# Shaping a minibinder against biliverdin reductase B

Biliverdin reductase B is an enzyme that uses NAD(P)H to reduce flavins and certain biliverdin isomers. Its site for this 63-residue minibinder was an exposed β-strand with neighboring helices and loops. The binder's third strand paired with that strand, while its C-terminal loop lay against the target's loops. All structures and outcomes here were computed, with a model judging each interface in place of any measurement.

Target sequence: MEPGRKLVIFGATGRTGRATLELALEEGFEVTVLARDPAAVAEAVRGQDGVIIVLGTGNDLSPTTVMSDGTRTIVEAMKAQGVRKVVACLSAFLLWDLQKVPPRLLPVTEDHIRMYQILRDSGLDCVCVMPPHIAEELPLTRDYSVSVGASGASRVISTRDLGHFLLRCLGTDRYDGQSVYVCQSYAKE

Starting binder: LSYKLKVLKVIVKEREDGDYVVSIKFETKKGRKRTLKIRVPAKFLEQLLENIKKGRPIIELKN

The predicted pose of the binder on its target:
Amino acid sequence: MEPGRKLVIFGATGRTGRATLELALEEGFEVTVLARDPAAVAEAVRGQDGVIIVLGTGNDLSPTTVMSDGTRTIVEAMKAQGVRKVVACLSAFLLWDLQKVPPRLLPVTEDHIRMYQILRDSGLDCVCVMPPHIAEELPLTRDYSVSVGASGASRVISTRDLGHFLLRCLGTDRYDGQSVYVCQSYAKE
Amino acid sequence: LSYKLKVLKVIVKEREDGDYVVSIKFETKKGRKRTLKIRVPAKFLEQLLENIKKGRPIIELKN
């Protein structure tokens, strides 16, 4: 077992979560997931080398605090357990003008803003990944572009390439404290 | 997501709070041995174990 290989994934039942879980297991991470709201988030975080947060509400766009409430609980558990590394999946809308957010997506985006504020204020080694449209049908290419603090050239990322990037963030401090946009590269070769 | 594992061993531990930790040891397509740990409320344990046995999507649990 290599150092830094124990991982808990929150949101593992979602589209990005499932892709991330599959990749993590293939790469040899010792992975813990939570299925249906078990009682002890602190116990799930204990002894982990890193935390991935890919919480979401699926197709439910109604007003929500699911992502911010979950993130607050996770951050509190991480502090209590001395676990510092977290890679969280939010939304590219946090990098864009609020005027660009379609009205139907504002309630979910507002919860992402709350989630971001919790992470920023936590004092943890946090990478805030802010992807554009996440496409489940696209393959793993490992050929995607990363932009810090600003959006990049394309407006799509596969669940698999996103999951791959989330895992890469665990093994480096390069993006700690940053808001990071990741998108599929257009043909370069 | 349908996640199908070549399962080698399943270990079930009850926690003090009544939740369970199910540890699945499995083999990847390339023959590498891996461990997945699933924390689950007691009322979903039987469904989880049945999903593992029947090759259903393991972490997609329903009321």

Each mutant added one substitution to the best design so far, initially the starting binder.

## 1. L61V

Binder L61, in the C-terminal loop, rested against target A35 and R36 and hydrogen-bonded to R36 through its backbone. With valine there, the mutant ranked far lower than the start. No reliable docked arrangement emerged, so its contacts could not be read. The shorter, β-branched valine may have been unable to reach the surface leucine covered. Leucine stayed.

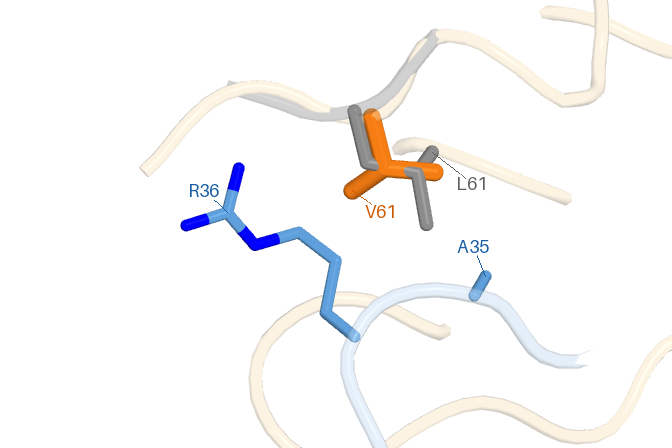
L61V beside target A35 and R36, with the old side chain gray, the new one orange and target residues blue. Here and below, any dashes link polar atoms that lie close in one sampled model; a bond that most other predictions lack is treated as absent in the text.

## 2. R34K

On the binder's third strand, R34 hydrogen-bonded to the backbone of target L25 and E26 and touched L25 and G28. Lysine was predicted to weaken binding and was not kept. It engaged only target G28, by packing and a hydrogen bond to its backbone, and binder K37 lost its salt bridge to target E30. The charge was unchanged, so arginine's broad, hydrogen-bonding guanidinium group probably made the difference.

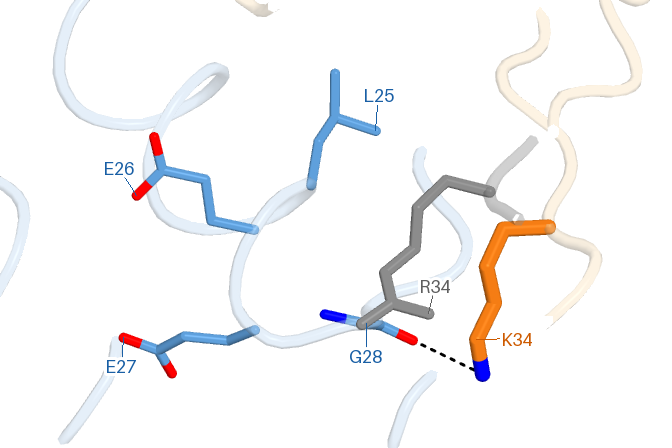
R34K with target L25, E26, E27 and G28.

## 3. K62W

Binder K62, in the C-terminal loop, only grazed target R36. The tryptophan mutant scored far below the start and was dropped. It could not be placed on the target with confidence. Lysine's slight contact did not explain this, though a bulky ring might have disturbed the loop.

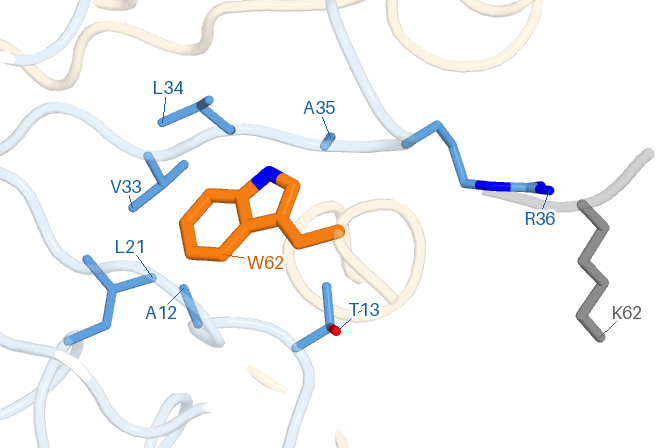
K62W laid onto the earlier design's pose, near target A12, T13, L21 and V33 to R36.

## 4. N63M

The binder's terminal residue, N63, hydrogen-bonded to target R36. Predicted affinity was far lower with methionine, so asparagine remained. The modelled placement was again uncertain. Methionine lacks an amide oxygen to accept arginine's hydrogen bond, which may have left the tail untethered.

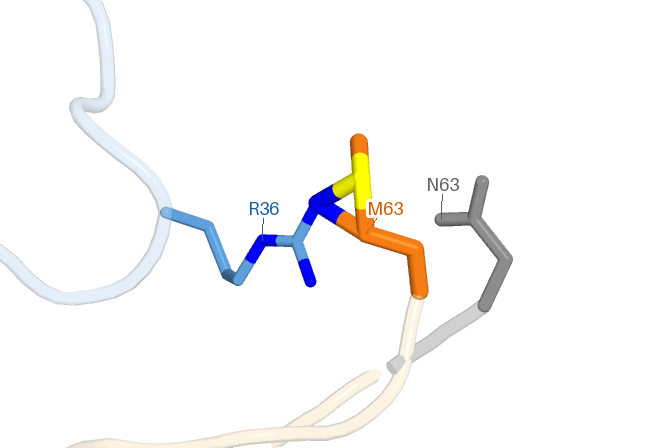
N63M next to target R36.

## 5. R39F

Binder R39, on the third strand, paired its backbone with target V33 and A35. It also lay against target T32, L34, E43 and A44 and hydrogen-bonded to the E43 backbone. The phenylalanine mutant ranked far higher and became the best design so far.

F39 kept the pairing and packing, added target A40 and gave up the bond to E43. Binder V40 gained a backbone hydrogen bond to target D37, while binder L36 and K37 lost contact with target L25 and E30, respectively. An aromatic ring likely suited this largely nonpolar patch better than a charged group, which is costly to remove from water.

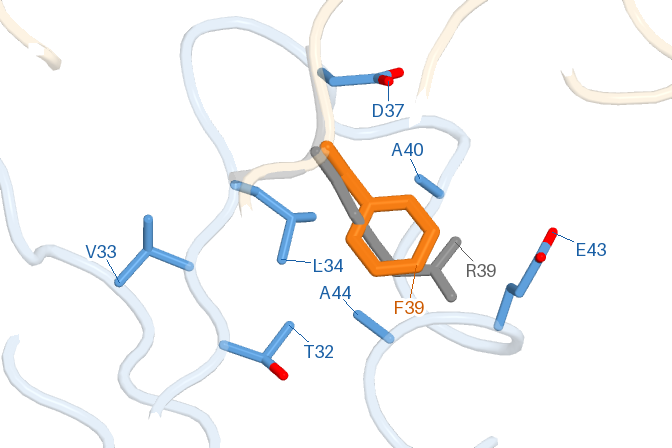
R39F among target T32, L34, A40, E43 and A44.

## 6. F26H

On the binder's second strand, F26 leaned on target L25. Histidine was predicted to strengthen binding, and it joined F39 in the best design so far. H26 hardly reached L25, but binder Y3 settled against target E22, L25 and E26, while binder R34 lost its contacts with target L25 and E26. The smaller, more polar ring may have let this edge of the interface sit more comfortably, although its own contacts did not account for the gain.

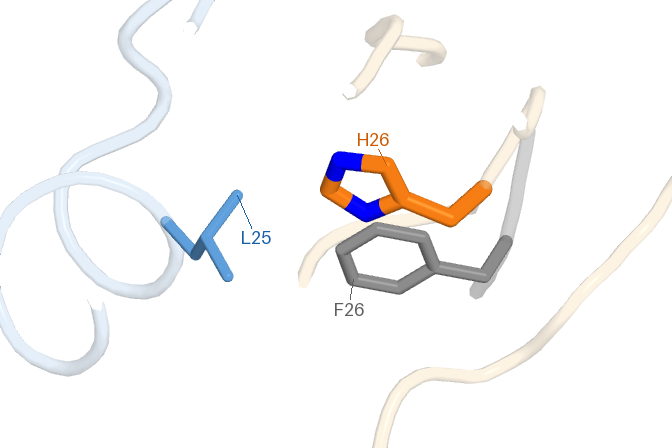
F26H facing target L25.

## 7. R32E

Binder R32, on the third strand, had no consistent partner on the target. Reversing its charge with glutamate left the ranking about level, and arginine was retained. E32 merely brushed target E27 and G28, probably too lightly for charge to matter.

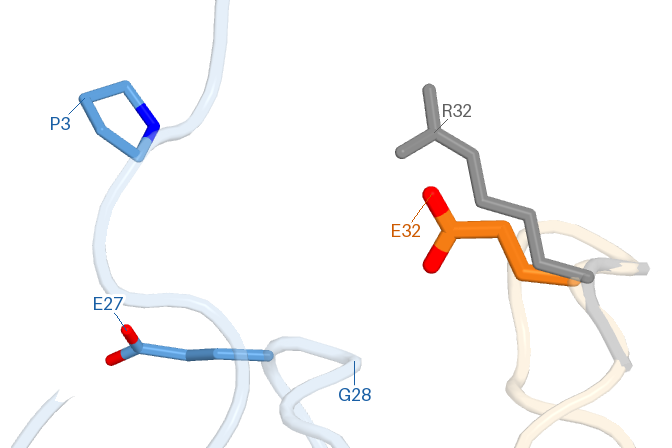
R32E near target P3, E27 and G28.

## 8. I59T

In the binder's C-terminal loop, I59 contacted target A12, T13, L21 and A35. The threonine mutant scored about even with the best design so far and was not adopted. T59 touched only T13, suggesting that isoleucine's wider packing contributed less than its extent implied.

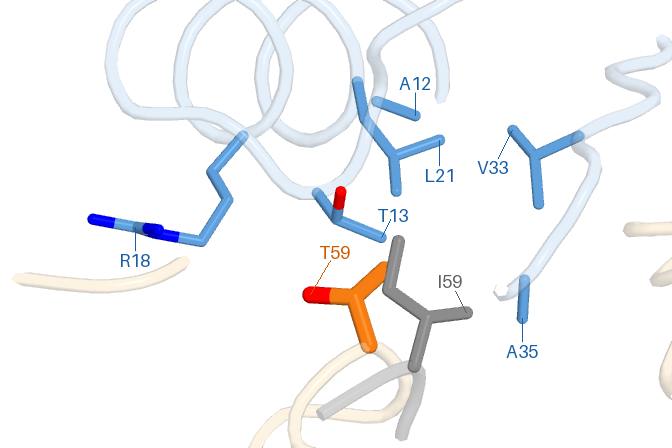
I59T with target A12, T13, L21 and A35.

## 9. D19S

Binder D19, on the second strand, sat close to the likewise negative target D37. Serine left predicted affinity essentially unchanged, so aspartate stayed. S19 replaced the apparent repulsion with a hydrogen bond to D37. Water may have muted both interactions, since it screens charges and competes for hydrogen bonds.

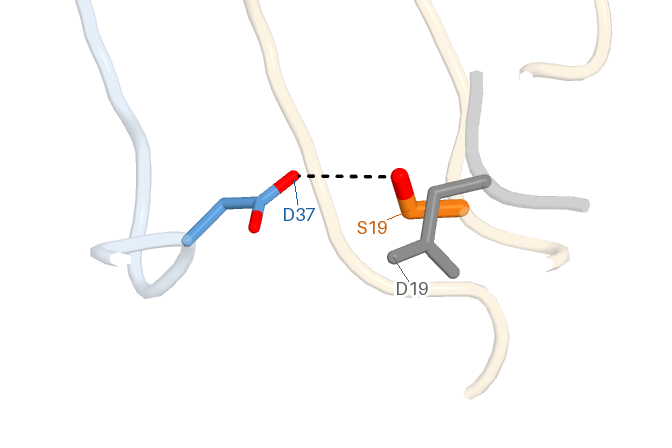
D19S opposite target D37.

## 10. I38M

Binder I38, within the paired third strand, packed against target V33. Methionine ranked lower and was set aside. M38 still touched V33, and binder V40 gained target A35, but binder I59 traded target A12 and A35 for R18. These shifts offered no clear cause. Isoleucine, being β-branched, plausibly supported the strand better than flexible methionine.

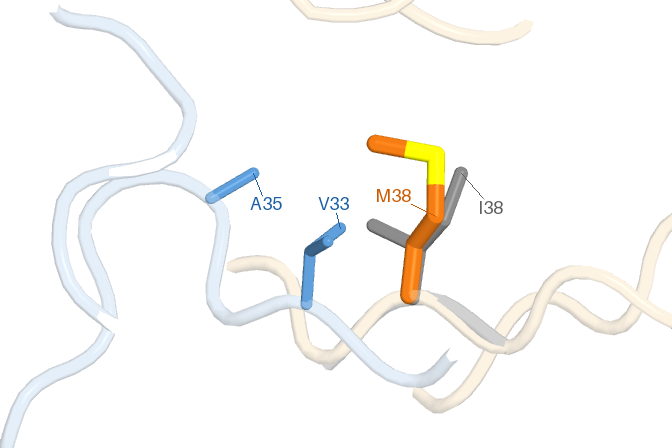
I38M beside target V33 and A35.

## 11. K37R

On the same strand, binder K37 formed backbone hydrogen bonds with target V31 and V33 and lay against T32. Arginine made no appreciable difference to predicted binding and was not carried forward. It preserved those contacts and added a hydrogen bond to T32. The backbone pairing, available to either residue, was probably what counted.

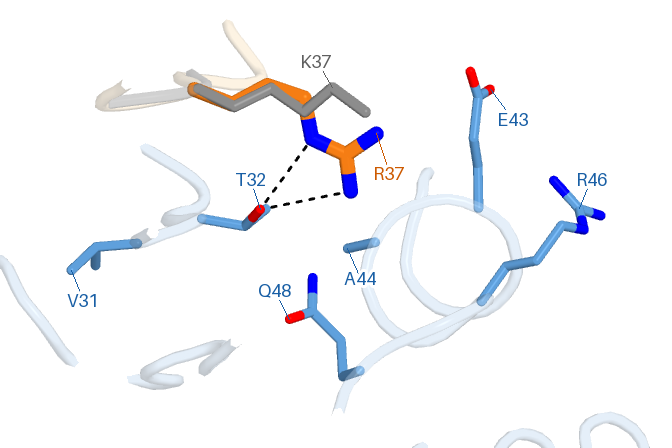
K37R with target V31, T32 and nearby E43, A44, R46 and Q48.

## 12. L1A

At the binder's N-terminus, L1 made only glancing contact with target E22. Trimming it to alanine gave a similar rank, and leucine was kept. A1 was just as marginal, suggesting that the larger side chain had added little.

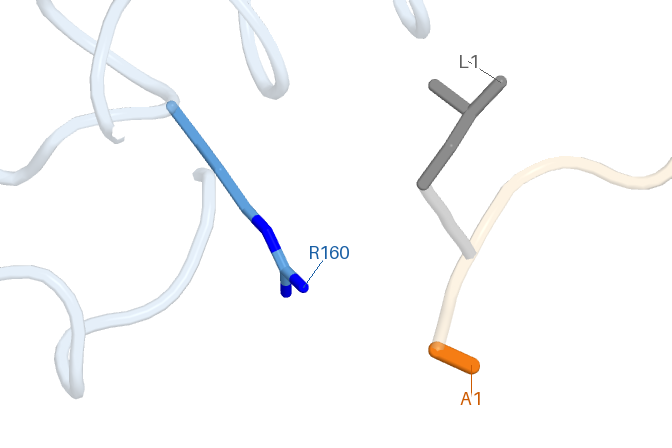
L1A near target R160, with the old binder laid onto the new pose.

## 13. H26E

Binder H26, on the second strand, scarcely touched target L25. Glutamate was predicted to weaken binding greatly, so histidine remained.

The direct contact stayed faint, but others shifted. Binder Y3, L5 and R15 lost packing against target E26, L25 and A40, respectively, while binder L1, R34 and L36 gained it against target L21, L25 and V33. A negative charge was probably unwelcome beside nonpolar L25, on a target helix already bearing E22 and E26. Phenylalanine and the mostly neutral histidine would both have avoided that penalty.

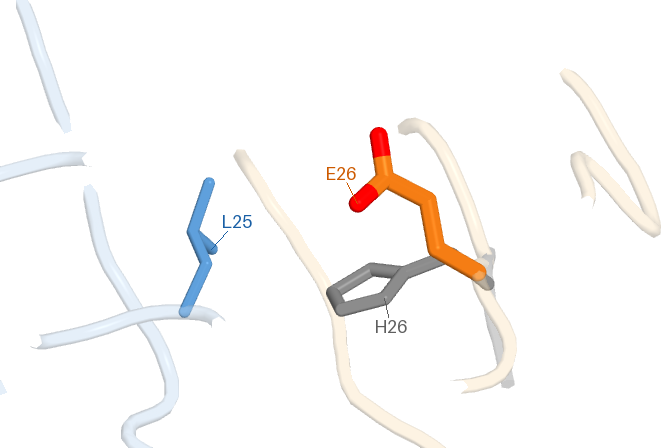
H26E alongside target L25.

## 14. Y3K

Binder Y3, in the N-terminal loop, lay across target E22, L25 and E26. The lysine mutant scored on a par with the best design so far, which kept tyrosine. K3 only skimmed the two glutamates, binder L5 lost target L25, and binder R15 gained a hydrogen bond to the backbone of target A39. Tyrosine's packing thus appeared dispensable, making it a doubtful explanation for the benefit of F26H.

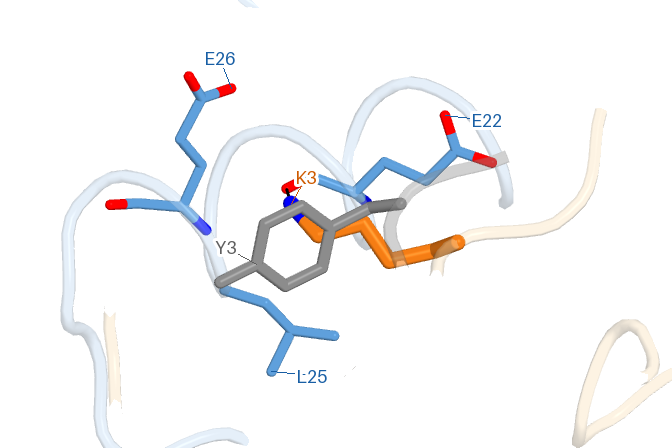
Y3K with target E22, L25 and E26.

## 15. L1M

Binder L1, the N-terminal residue just within reach of target E22, was changed to methionine. Predicted affinity held roughly steady, and the substitution was not retained. M1 lightly brushed target E22 and R160. The similar outcomes for leucine, alanine and methionine suggested a peripheral position.

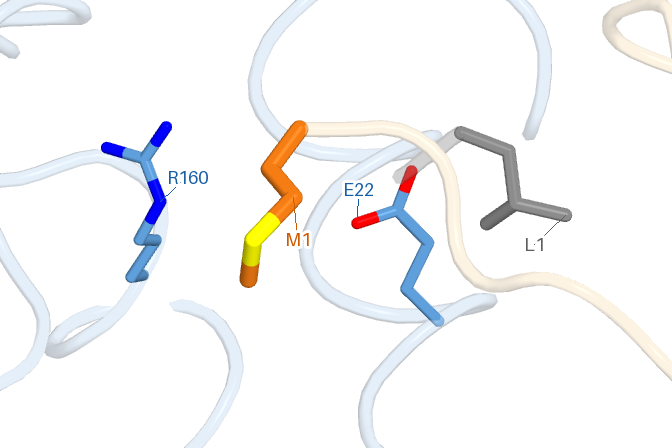
L1M near target E22 and R160, with the old binder laid onto the new pose.

## The best design and what the predictions favored

The best design overall carried R39F and F26H. It ranked far higher than the start, and its interface was predicted with confidence.

Final binder: LSYKLKVLKVIVKEREDGDYVVSIKHETKKGRKRTLKIFVPAKFLEQLLENIKKGRPIIELKN

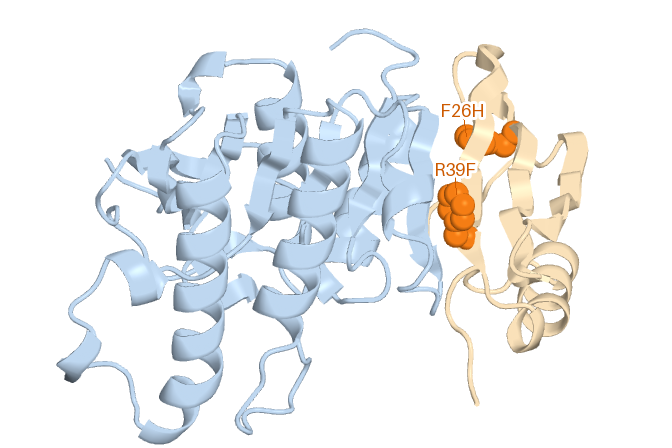
The final complex, with the target pale blue, the binder pale orange and the side chains from R39F and F26H as orange spheres.

The predictions favored a binder whose third strand paired with target V31, V33 and A35. Along that strand, they preferred aromatic phenylalanine at position 39, against target L34, A40 and A44, and β-branched isoleucine at 38. Arginine outranked lysine at 34 in the starting design, whereas either served at 37. Facing target L25, binder position 26 did best with histidine, a small, mostly neutral ring.

Around target R36, the predictions favored leaving the binder's tail intact, with leucine at 61 for packing, lysine at 62 and asparagine at 63 for hydrogen bonding. Binder positions 1, 3, 19, 32 and 59 tolerated the substitutions tried, and extra hydrogen bonds from 19 or 37 brought no evident gain. The changes to avoid, on these predictions, were a negative charge at 26, flexible methionine at 38, a shortened side chain at 61, a bulky ring at 62 and a nonpolar replacement at 63.